Q: How does a nanobody grip a surface where hydrophobic side chains lie among charged ones, so that covering the first risks cutting the second off from water? That is the problem posed by this patch of strands and loops on CcmA, a cell shape determination protein from Chitinophagaceae.

The target sequence is: MFKFKLKGSENQSPAISTSFIGAGAVFTGNLECQGDIRIDGTIKGNVRCMSKIVLGPEGVIEGDVFTREADIMGRVDGRVWTNELLYMRNNATVNGDILASKLMIDPTASFNGQCKMGANIVDLNTGNLSLALNG

The starting nanobody is: EVQLVESGGGLVQPGGSLRLSCAASGFDSDNSVEAWYRQAPGKGRELVAGIIGGFFPRYADSVKGRFTISRDNAKNTLYLQMNSLRPEDTAVYYCAARPLRPGTFGGVVHWGQGTLVTVSS

Structure prediction before any mutation:
């Protein structure tokens, strides 16, 4: 069967295909996605998502996470940056720095690193302040 | 060594377009915050546009809809496409980058030398 009436729908946003990495999978490399992604396996590399990442309880990311929104139930060994909400749910673990606009952490979650709240990471020009922070 | 070299500035009429380039070396753009700043005569340096990890663009309100920041990873070059230029866009434009230290959001900010953009009737 050809692609059919579906041509137009394939091209719709884009939307919004949800990607899925199943339990037991091990992927080495960097991932980029426009839509939501659910990760139940292991990623050895960075994950960059324009939408939402859900890391399942058995999921592991050995690398950095850059995303609009994240719902973390597994483990991240690396930095986590979210443009909006980061939710560390249940026994989630993040070993690395967090930068998030909003942060929710369940009492059973573990975080080891520095946390900064706000979306000003792109503002680099703090003049004297930048020198002081690096010195 | 981190180096940032801007080019593409010049004289343009109002309503015109320019594309600024920032050739970058000595750091991984995917692990950096990169931005364009500008400084008009007698004023402080202001953020124009920024991009995080080569992926998440941000814009000052005064340029939103007219300017586009982008990156060509193969050429390790940051761009600022400036359309519908106005006289108040006249400034020296600077490329800046903070390569992020592993596991953190810290790092030393590096600046280019600047490129002059003049928008004049």
């Amino acid at each position: 069967m050809f692609k059919f009436k579906l041509k137009g729908s394939e091209n719709q946003s884009p939307a919004i295909s949800t990607s899925f990495i199943g339990a037991g999978a091990v992927f080495t490399g960097n991932l980029e996605c426009q839509g939501d992604i659910r990760i139940d396996g292991t990623i050895k590399g960075n994950v960059r998502c324009m939408s939402k990442i859900v890391l399942g309880p058995e999921g592991v990311i050995e690398g950095d996470v850059f995303t609009r929104e994240a719902d973390i139930m597994g483990r991240v060994d690396g930095r986590v940056w979210t443009n909006e909400l980061l939710y560390m749910r249940n026994n989630a673990t993040v070993n690395g720095d967090i930068l998030a606009s909003k942060l929710m952490i369940d009492p059973t979650a573990s975080f080891n690193g520095q946390c900064k709240m706000g979306a000003n990471i792109v503002d680099l020009n703090t003049g004297n302040l930048s020198l002081a922070l690096n010195g | 060594e981190v180096q940032l070299v801007e080019s593409g500035g010049g004289l343009v009429q109002p309503g015109g377009s320019l594309r600024l380039s920032c050739a970058a070396s000595g750091f991984d753009s995917d692990n950096s915050v990169e931005a364009w700043y500008r400084q008009a005569p007698g004023k402080g340096r202001e953020l124009v546009a920024g991009i995080i990890g080569g992926f998440f663009p941000r814009y000052a309100d005064s340029v939103k809809g007219r300017f586009t920041i982008s990156r060509d990873n193969a050429k390790n070059t940051l761009y600022l496409q400036m359309n519908s230029l106005r006289p108040e866009d006249t400034a020296v434009y600077y490329c800046a980058a903070r390569p992020l230290r592993p596991g953190t959001f810290g790092g030393v900010v590096h600046w280019g030398q600047g490129t002059l953009v003049t928008v004049s009737s």

A: It has to match both shape and charge. Here the target offers F66, W81, I121, V122 and L124, with R48 and R79 alongside. Every structure and binding change discussed is computed, not measured. Numbering is sequential along each chain, not by an antibody scheme, and each candidate is compared with its parent, the best design so far.

Q: What happens with F56E and G107Y in the binder?

A: Predicted binding is much weaker. F56, in CDR2, rests against target M50, T67 and W81, while G107, in CDR3, has no stable contact. The candidate cannot be placed reliably. Putting a charge on a largely nonpolar patch may be costly, but so may losing a flexible glycine.

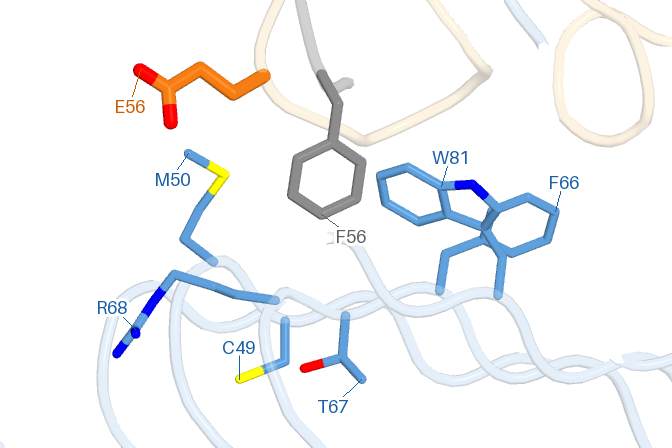
F56E overlaid on the parent's pose near target M50, T67 and W81, with the old side chain gray, the new one orange and target residues blue. Dashes in these pictures mark polar contacts in a single prediction; the description keeps to bonds found in a majority of the models.

Q: What about G54D?

A: It is a poorer predicted binder. G54 only grazes target R48, and although aspartate could in principle pair with that arginine, no dependable pose emerges. Perhaps this part of CDR2 needs glycine's small size or backbone freedom.

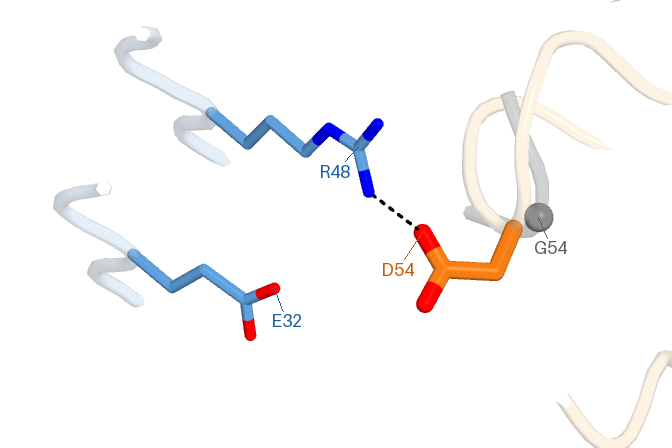
G54D beside target E32 and R48.

Q: And F105Y, in CDR3?

A: The mutation is computed to be unfavorable. F105 nestles among target R79, W81, D97, I98 and L99. With tyrosine the binding mode is uncertain, but the added hydroxyl may lack room or a hydrogen-bond partner to repay its loss of water.

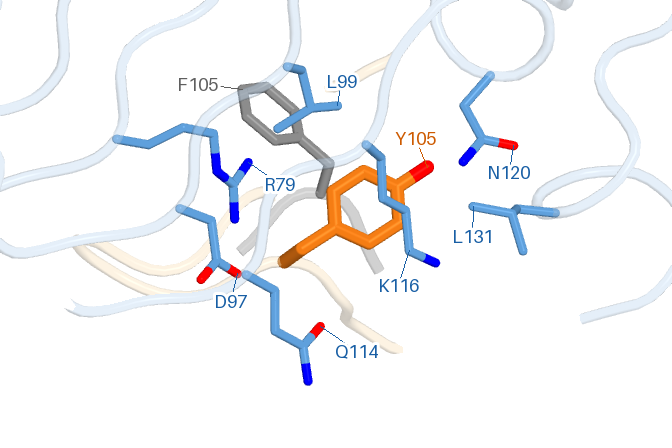
F105Y with target R79, D97 and L99.

Q: How does I52R fare?

A: This candidate is predicted to bind far more weakly. I52, in CDR2, sits against target F66, W81, I121 and V122. Arginine yields no trustworthy pose, plausibly because a long, charged side chain suits that hydrophobic cluster badly.

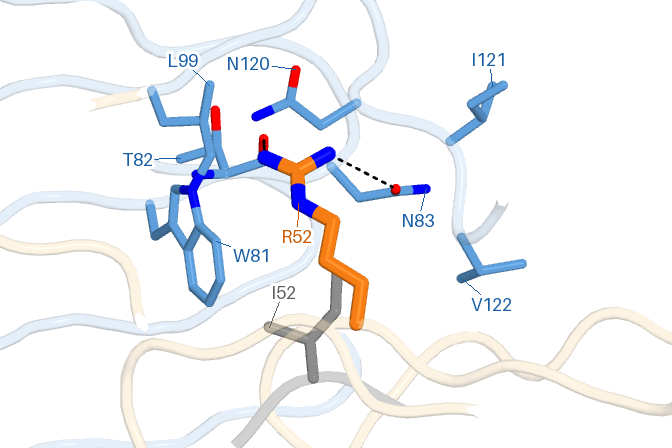
I52R near target W81, I121 and V122.

Q: What if I52H comes with F55E?

A: Predicted binding is again much weaker. Besides altering the same cluster, this removes the binder ring that lies on target R48, C49 and M50. The new contacts cannot be assigned. Both mutations make a packing residue more polar, and either could be responsible.

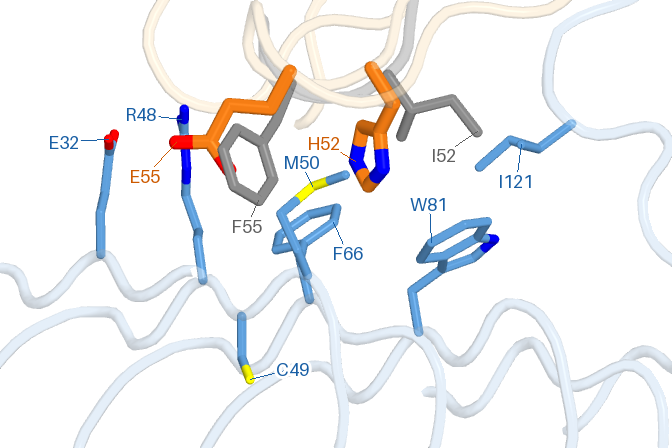
I52H and F55E overlaid on the parent's pose, with target R48, M50, F66 and W81.

Q: What do R58F and G106S do together?

A: The modelled interface improves greatly, and this candidate becomes the parent. R58, in CDR2, hydrogen-bonds to target N83 and touches V122; phenylalanine gives up that bond but lies against W81, N83 and V122. Binder position 106 has no lasting contact before or after. Elsewhere, binder P57 reaches target M50, and binder R45 and R98 gain hydrogen bonds to target N125 and D123, respectively, while binder L47 leaves D123. Aromatic packing is an appealing explanation, though the serine could contribute through loop shape.

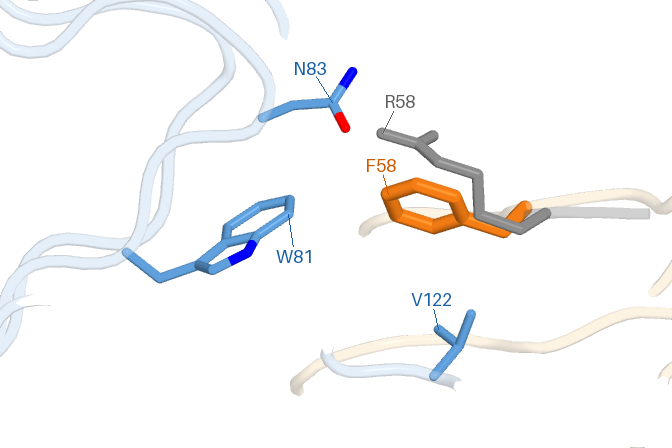
R58F with target W81, N83 and V122.

Q: Suppose F55M is combined with the reversal F58R?

A: Predicted binding is weaker, and the pose moves. Methionine keeps target R48 and M50 and adds F66, but loses the E32 and C49 contacts that F55 makes in this parent. Arginine regains its hydrogen bond to target N83 and touches I121 instead of W81 and V122. Two rings disappear at once, so their costs cannot be separated.

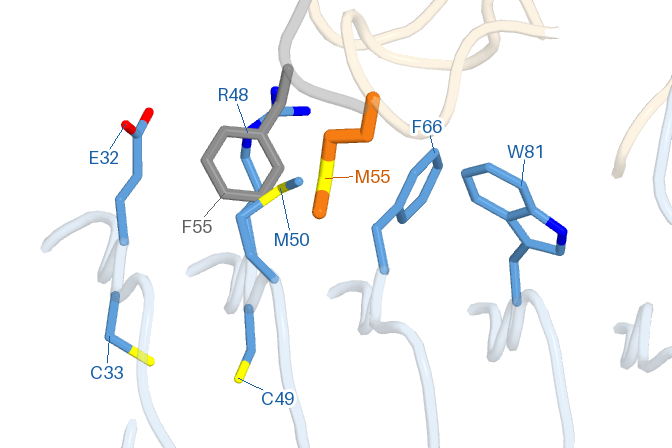
F55M among target E32, R48, C49, M50 and F66.

Q: What is the effect of V109N?

A: Predicted binding is essentially unchanged, so the parent stays. V109, in CDR3, leans on target L124. Asparagine keeps that contact and adds a hydrogen bond to the L124 backbone, which may only repay the cost of taking its amide out of water.

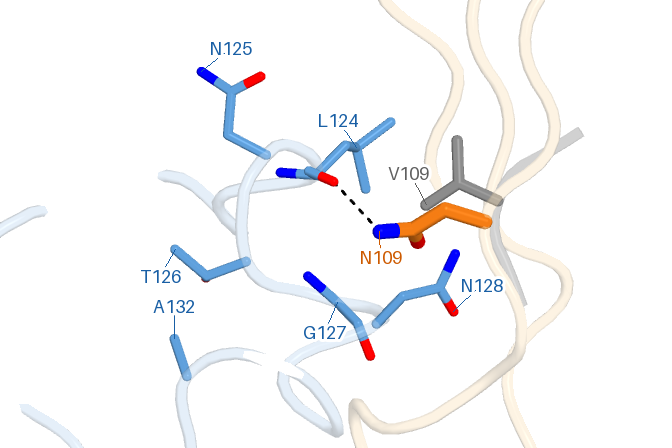
V109N near target L124 and N125.

Q: And I52V with G107W?

A: The pair is computed to be strongly unfavorable. No reliable complex is predicted. Valine offers one carbon less to the target's cluster of F66, W81, I121 and V122, while tryptophan adds bulk where the binder's glycine has no steady partner. Lost packing, a distorted CDR3 or both could account for it.

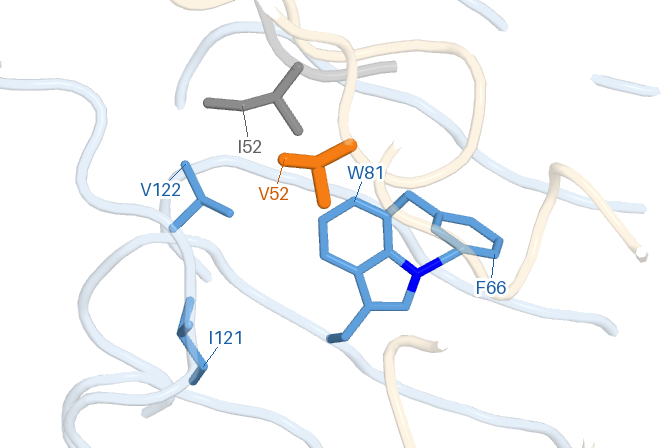
I52V with target F66, W81, I121 and V122.

Q: How about F55L and F58Y?

A: The modelled interface deteriorates. Leucine touches target R48 and F66 but gives up E32, C49 and M50. Tyrosine retains target V122 while losing W81 and N83, and the hydrogen bond from binder R98 to the target D123 backbone also goes. Both mutations look conservative, yet together they seem to loosen the fit.

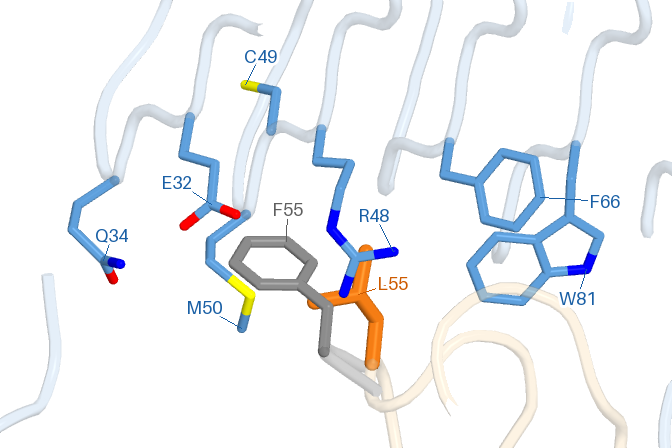
F55L near target E32, R48, M50 and F66.

Q: What does F56Q do alone?

A: It gives a far poorer predicted binder. In this parent F56 covers target M50, R68, W81 and N83; with glutamine the placement is unresolved. Since glutamine is neutral, losing the large hydrophobic ring appears damaging even without adding a charge.

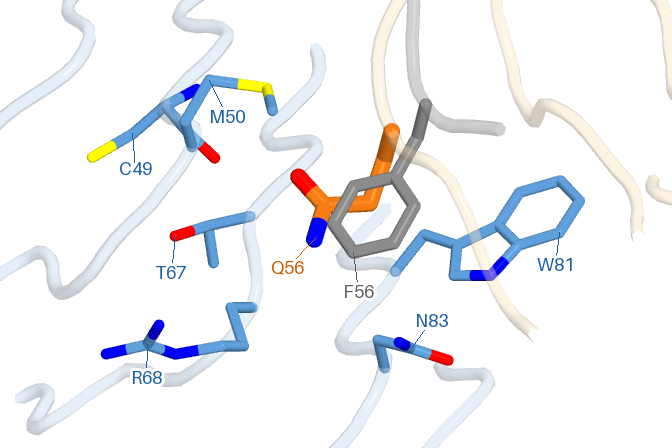
F56Q with target M50, R68, W81 and N83.

Q: What about R101M, in CDR3?

A: Predicted binding is much weaker. Either side chain merely brushes target R79, so direct contacts do not explain it. The pose shifts, separating binder P57 from target M50 and breaking the bond from binder R98 to the target D123 backbone, which suggests an indirect role.

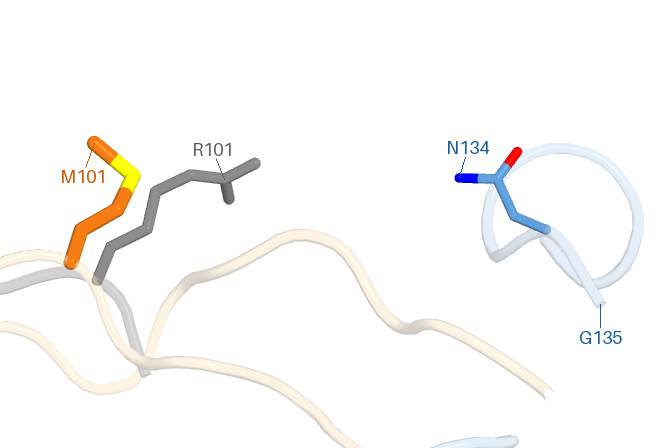
R101M with target N134 and G135.

Q: And A96E?

A: The modelled interface deteriorates sharply. A96, at the base of CDR3, lightly touches target L124, whereas glutamate finds no stable partner. As the binder moves, its framework Y37 loses both packing and a hydrogen bond with L124, and its R45 loses the bond to target N125. A larger, charged residue probably disturbs this corner.

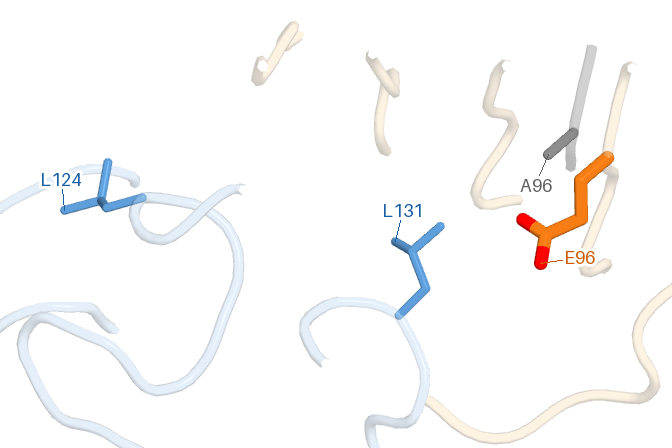
A96E near target L124 and L131.

Q: What comes of G53V?

A: This candidate is predicted to bind much more tightly and becomes the parent. Valine preserves glycine's backbone hydrogen bond to target R48 and adds packing against R48 and F66. Binder F56 also gains target R48, C49 and F66, although binder I52 leaves F66, and binder Y37 and R45 leave target N125. The branched side chain seems to fill unused space and settle CDR2 against the strands.

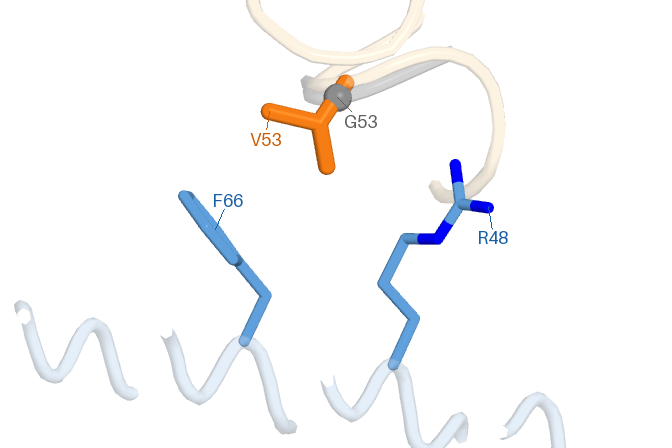
G53V with target R48 and F66.

Q: How does G107K do?

A: The mutation is computed to be highly unfavorable. G107 has no persistent target contact and the lysine candidate has no credible pose, so contacts offer no explanation. With glycine replaced on its own here, one reasonable inference is that CDR3 needs its compactness or flexibility.

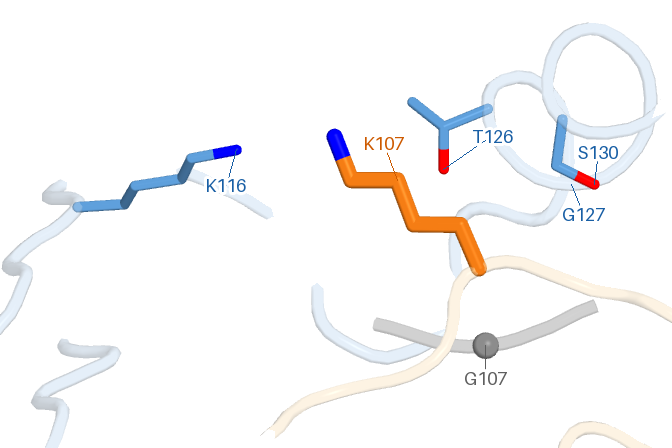
G107K overlaid on the parent's pose near target K116, T126, G127 and S130.

Q: What happens with V109A?

A: Predicted binding is far weaker. Alanine loses valine's contact with target L124, and the pose changes. Since asparagine keeps that contact and is tolerated in the earlier parent, reach may matter more here than strict hydrophobicity.

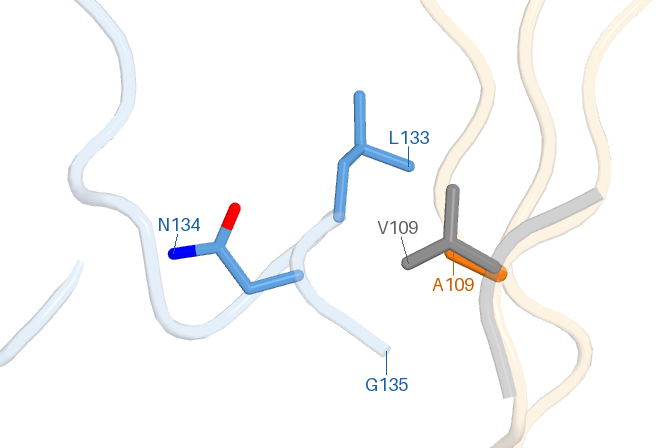
V109A, with the parent laid onto the new pose, near target L133, N134 and G135.

Q: And D30W together with R98I?

A: The result is a much poorer predicted binder. D30, in CDR1, forms a salt bridge with target R48; tryptophan touches target N30, N46 and R48 but cannot pair charges. Isoleucine keeps binder R98's contact with target L124 but loses its hydrogen bond, which in this parent goes to the target I121 backbone. The pose also shifts. Added hydrophobic surface apparently fails to replace the polar links, though neither mutation is isolated.

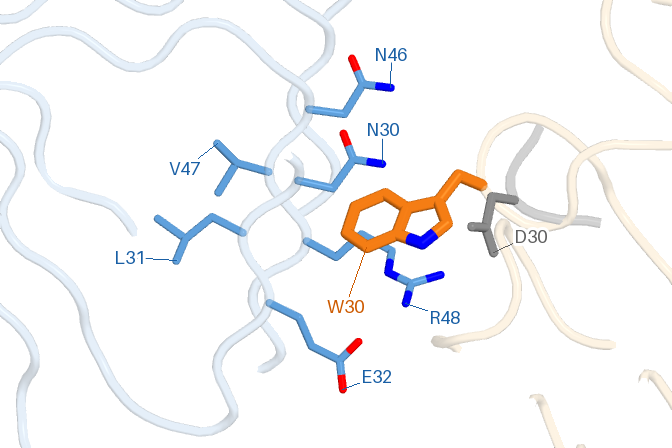
D30W with target N30, N46 and R48.

Q: What about F55I with T104S?

A: This candidate is predicted to bind more weakly. Isoleucine holds target E32, R48 and M50 but loses C49, while serine keeps threonine's backbone hydrogen bond to target R79. In the shifted pose, binder F56 loses target R48, though binder L100 and R101 gain contacts with target F66 and R79, respectively. The missing flat ring may be the cause, but serine cannot be excluded.

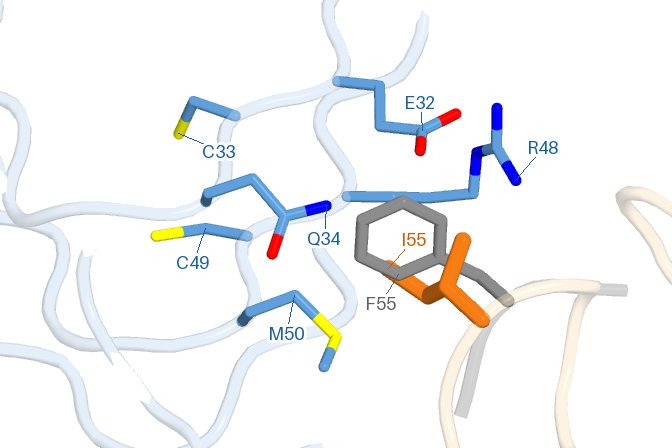
F55I among target E32, R48, C49 and M50.

Q: Which design is best overall?

A: The one carrying G53V, R58F and G106S. It is predicted to bind far more tightly than the starting nanobody, and its interface is modelled with confidence.

Its sequence is: EVQLVESGGGLVQPGGSLRLSCAASGFDSDNSVEAWYRQAPGKGRELVAGIIVGFFPFYADSVKGRFTISRDNAKNTLYLQMNSLRPEDTAVYYCAARPLRPGTFSGVVHWGQGTLVTVSS

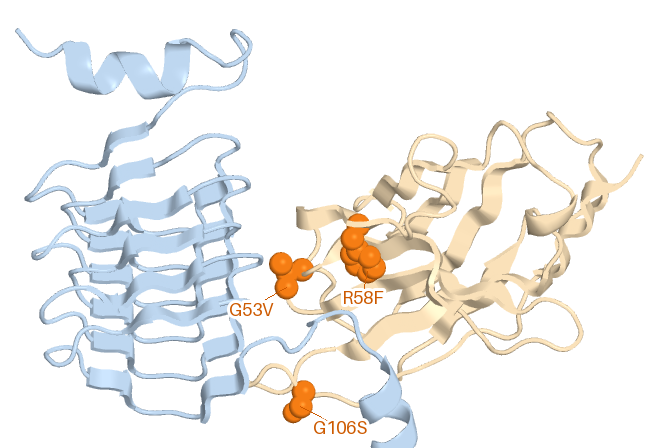
The whole final complex, with the target pale blue, the binder pale orange and the side chains changed by G53V, R58F and G106S as orange spheres.

Q: So what does this target want from a binder?

A: The predictions favor a hydrophobic CDR2 fitted over target R48, M50, F66, W81 and V122. On the binder that means isoleucine at 52, valine at 53 and phenylalanine at 56. Phenylalanines at 55 and 58 also look preferable, though that evidence comes only from paired mutations. In CDR3, they favor phenylalanine at 105 against target W81 and its neighbors, and a side chain at 109 large enough to reach target L124.

Around that core, the favored design keeps polar links from binder D30 to target R48, from binder N31 and the T104 backbone to target R79, and from binder R98 to the target backbone. The predictions argue against charged or polar replacements at binder 52 and 56, a hydroxyl on the ring at 105, and acidic residues at 54 and 96. They also favor keeping binder R101 and G107, where a lack of close contacts does not make a residue free to change.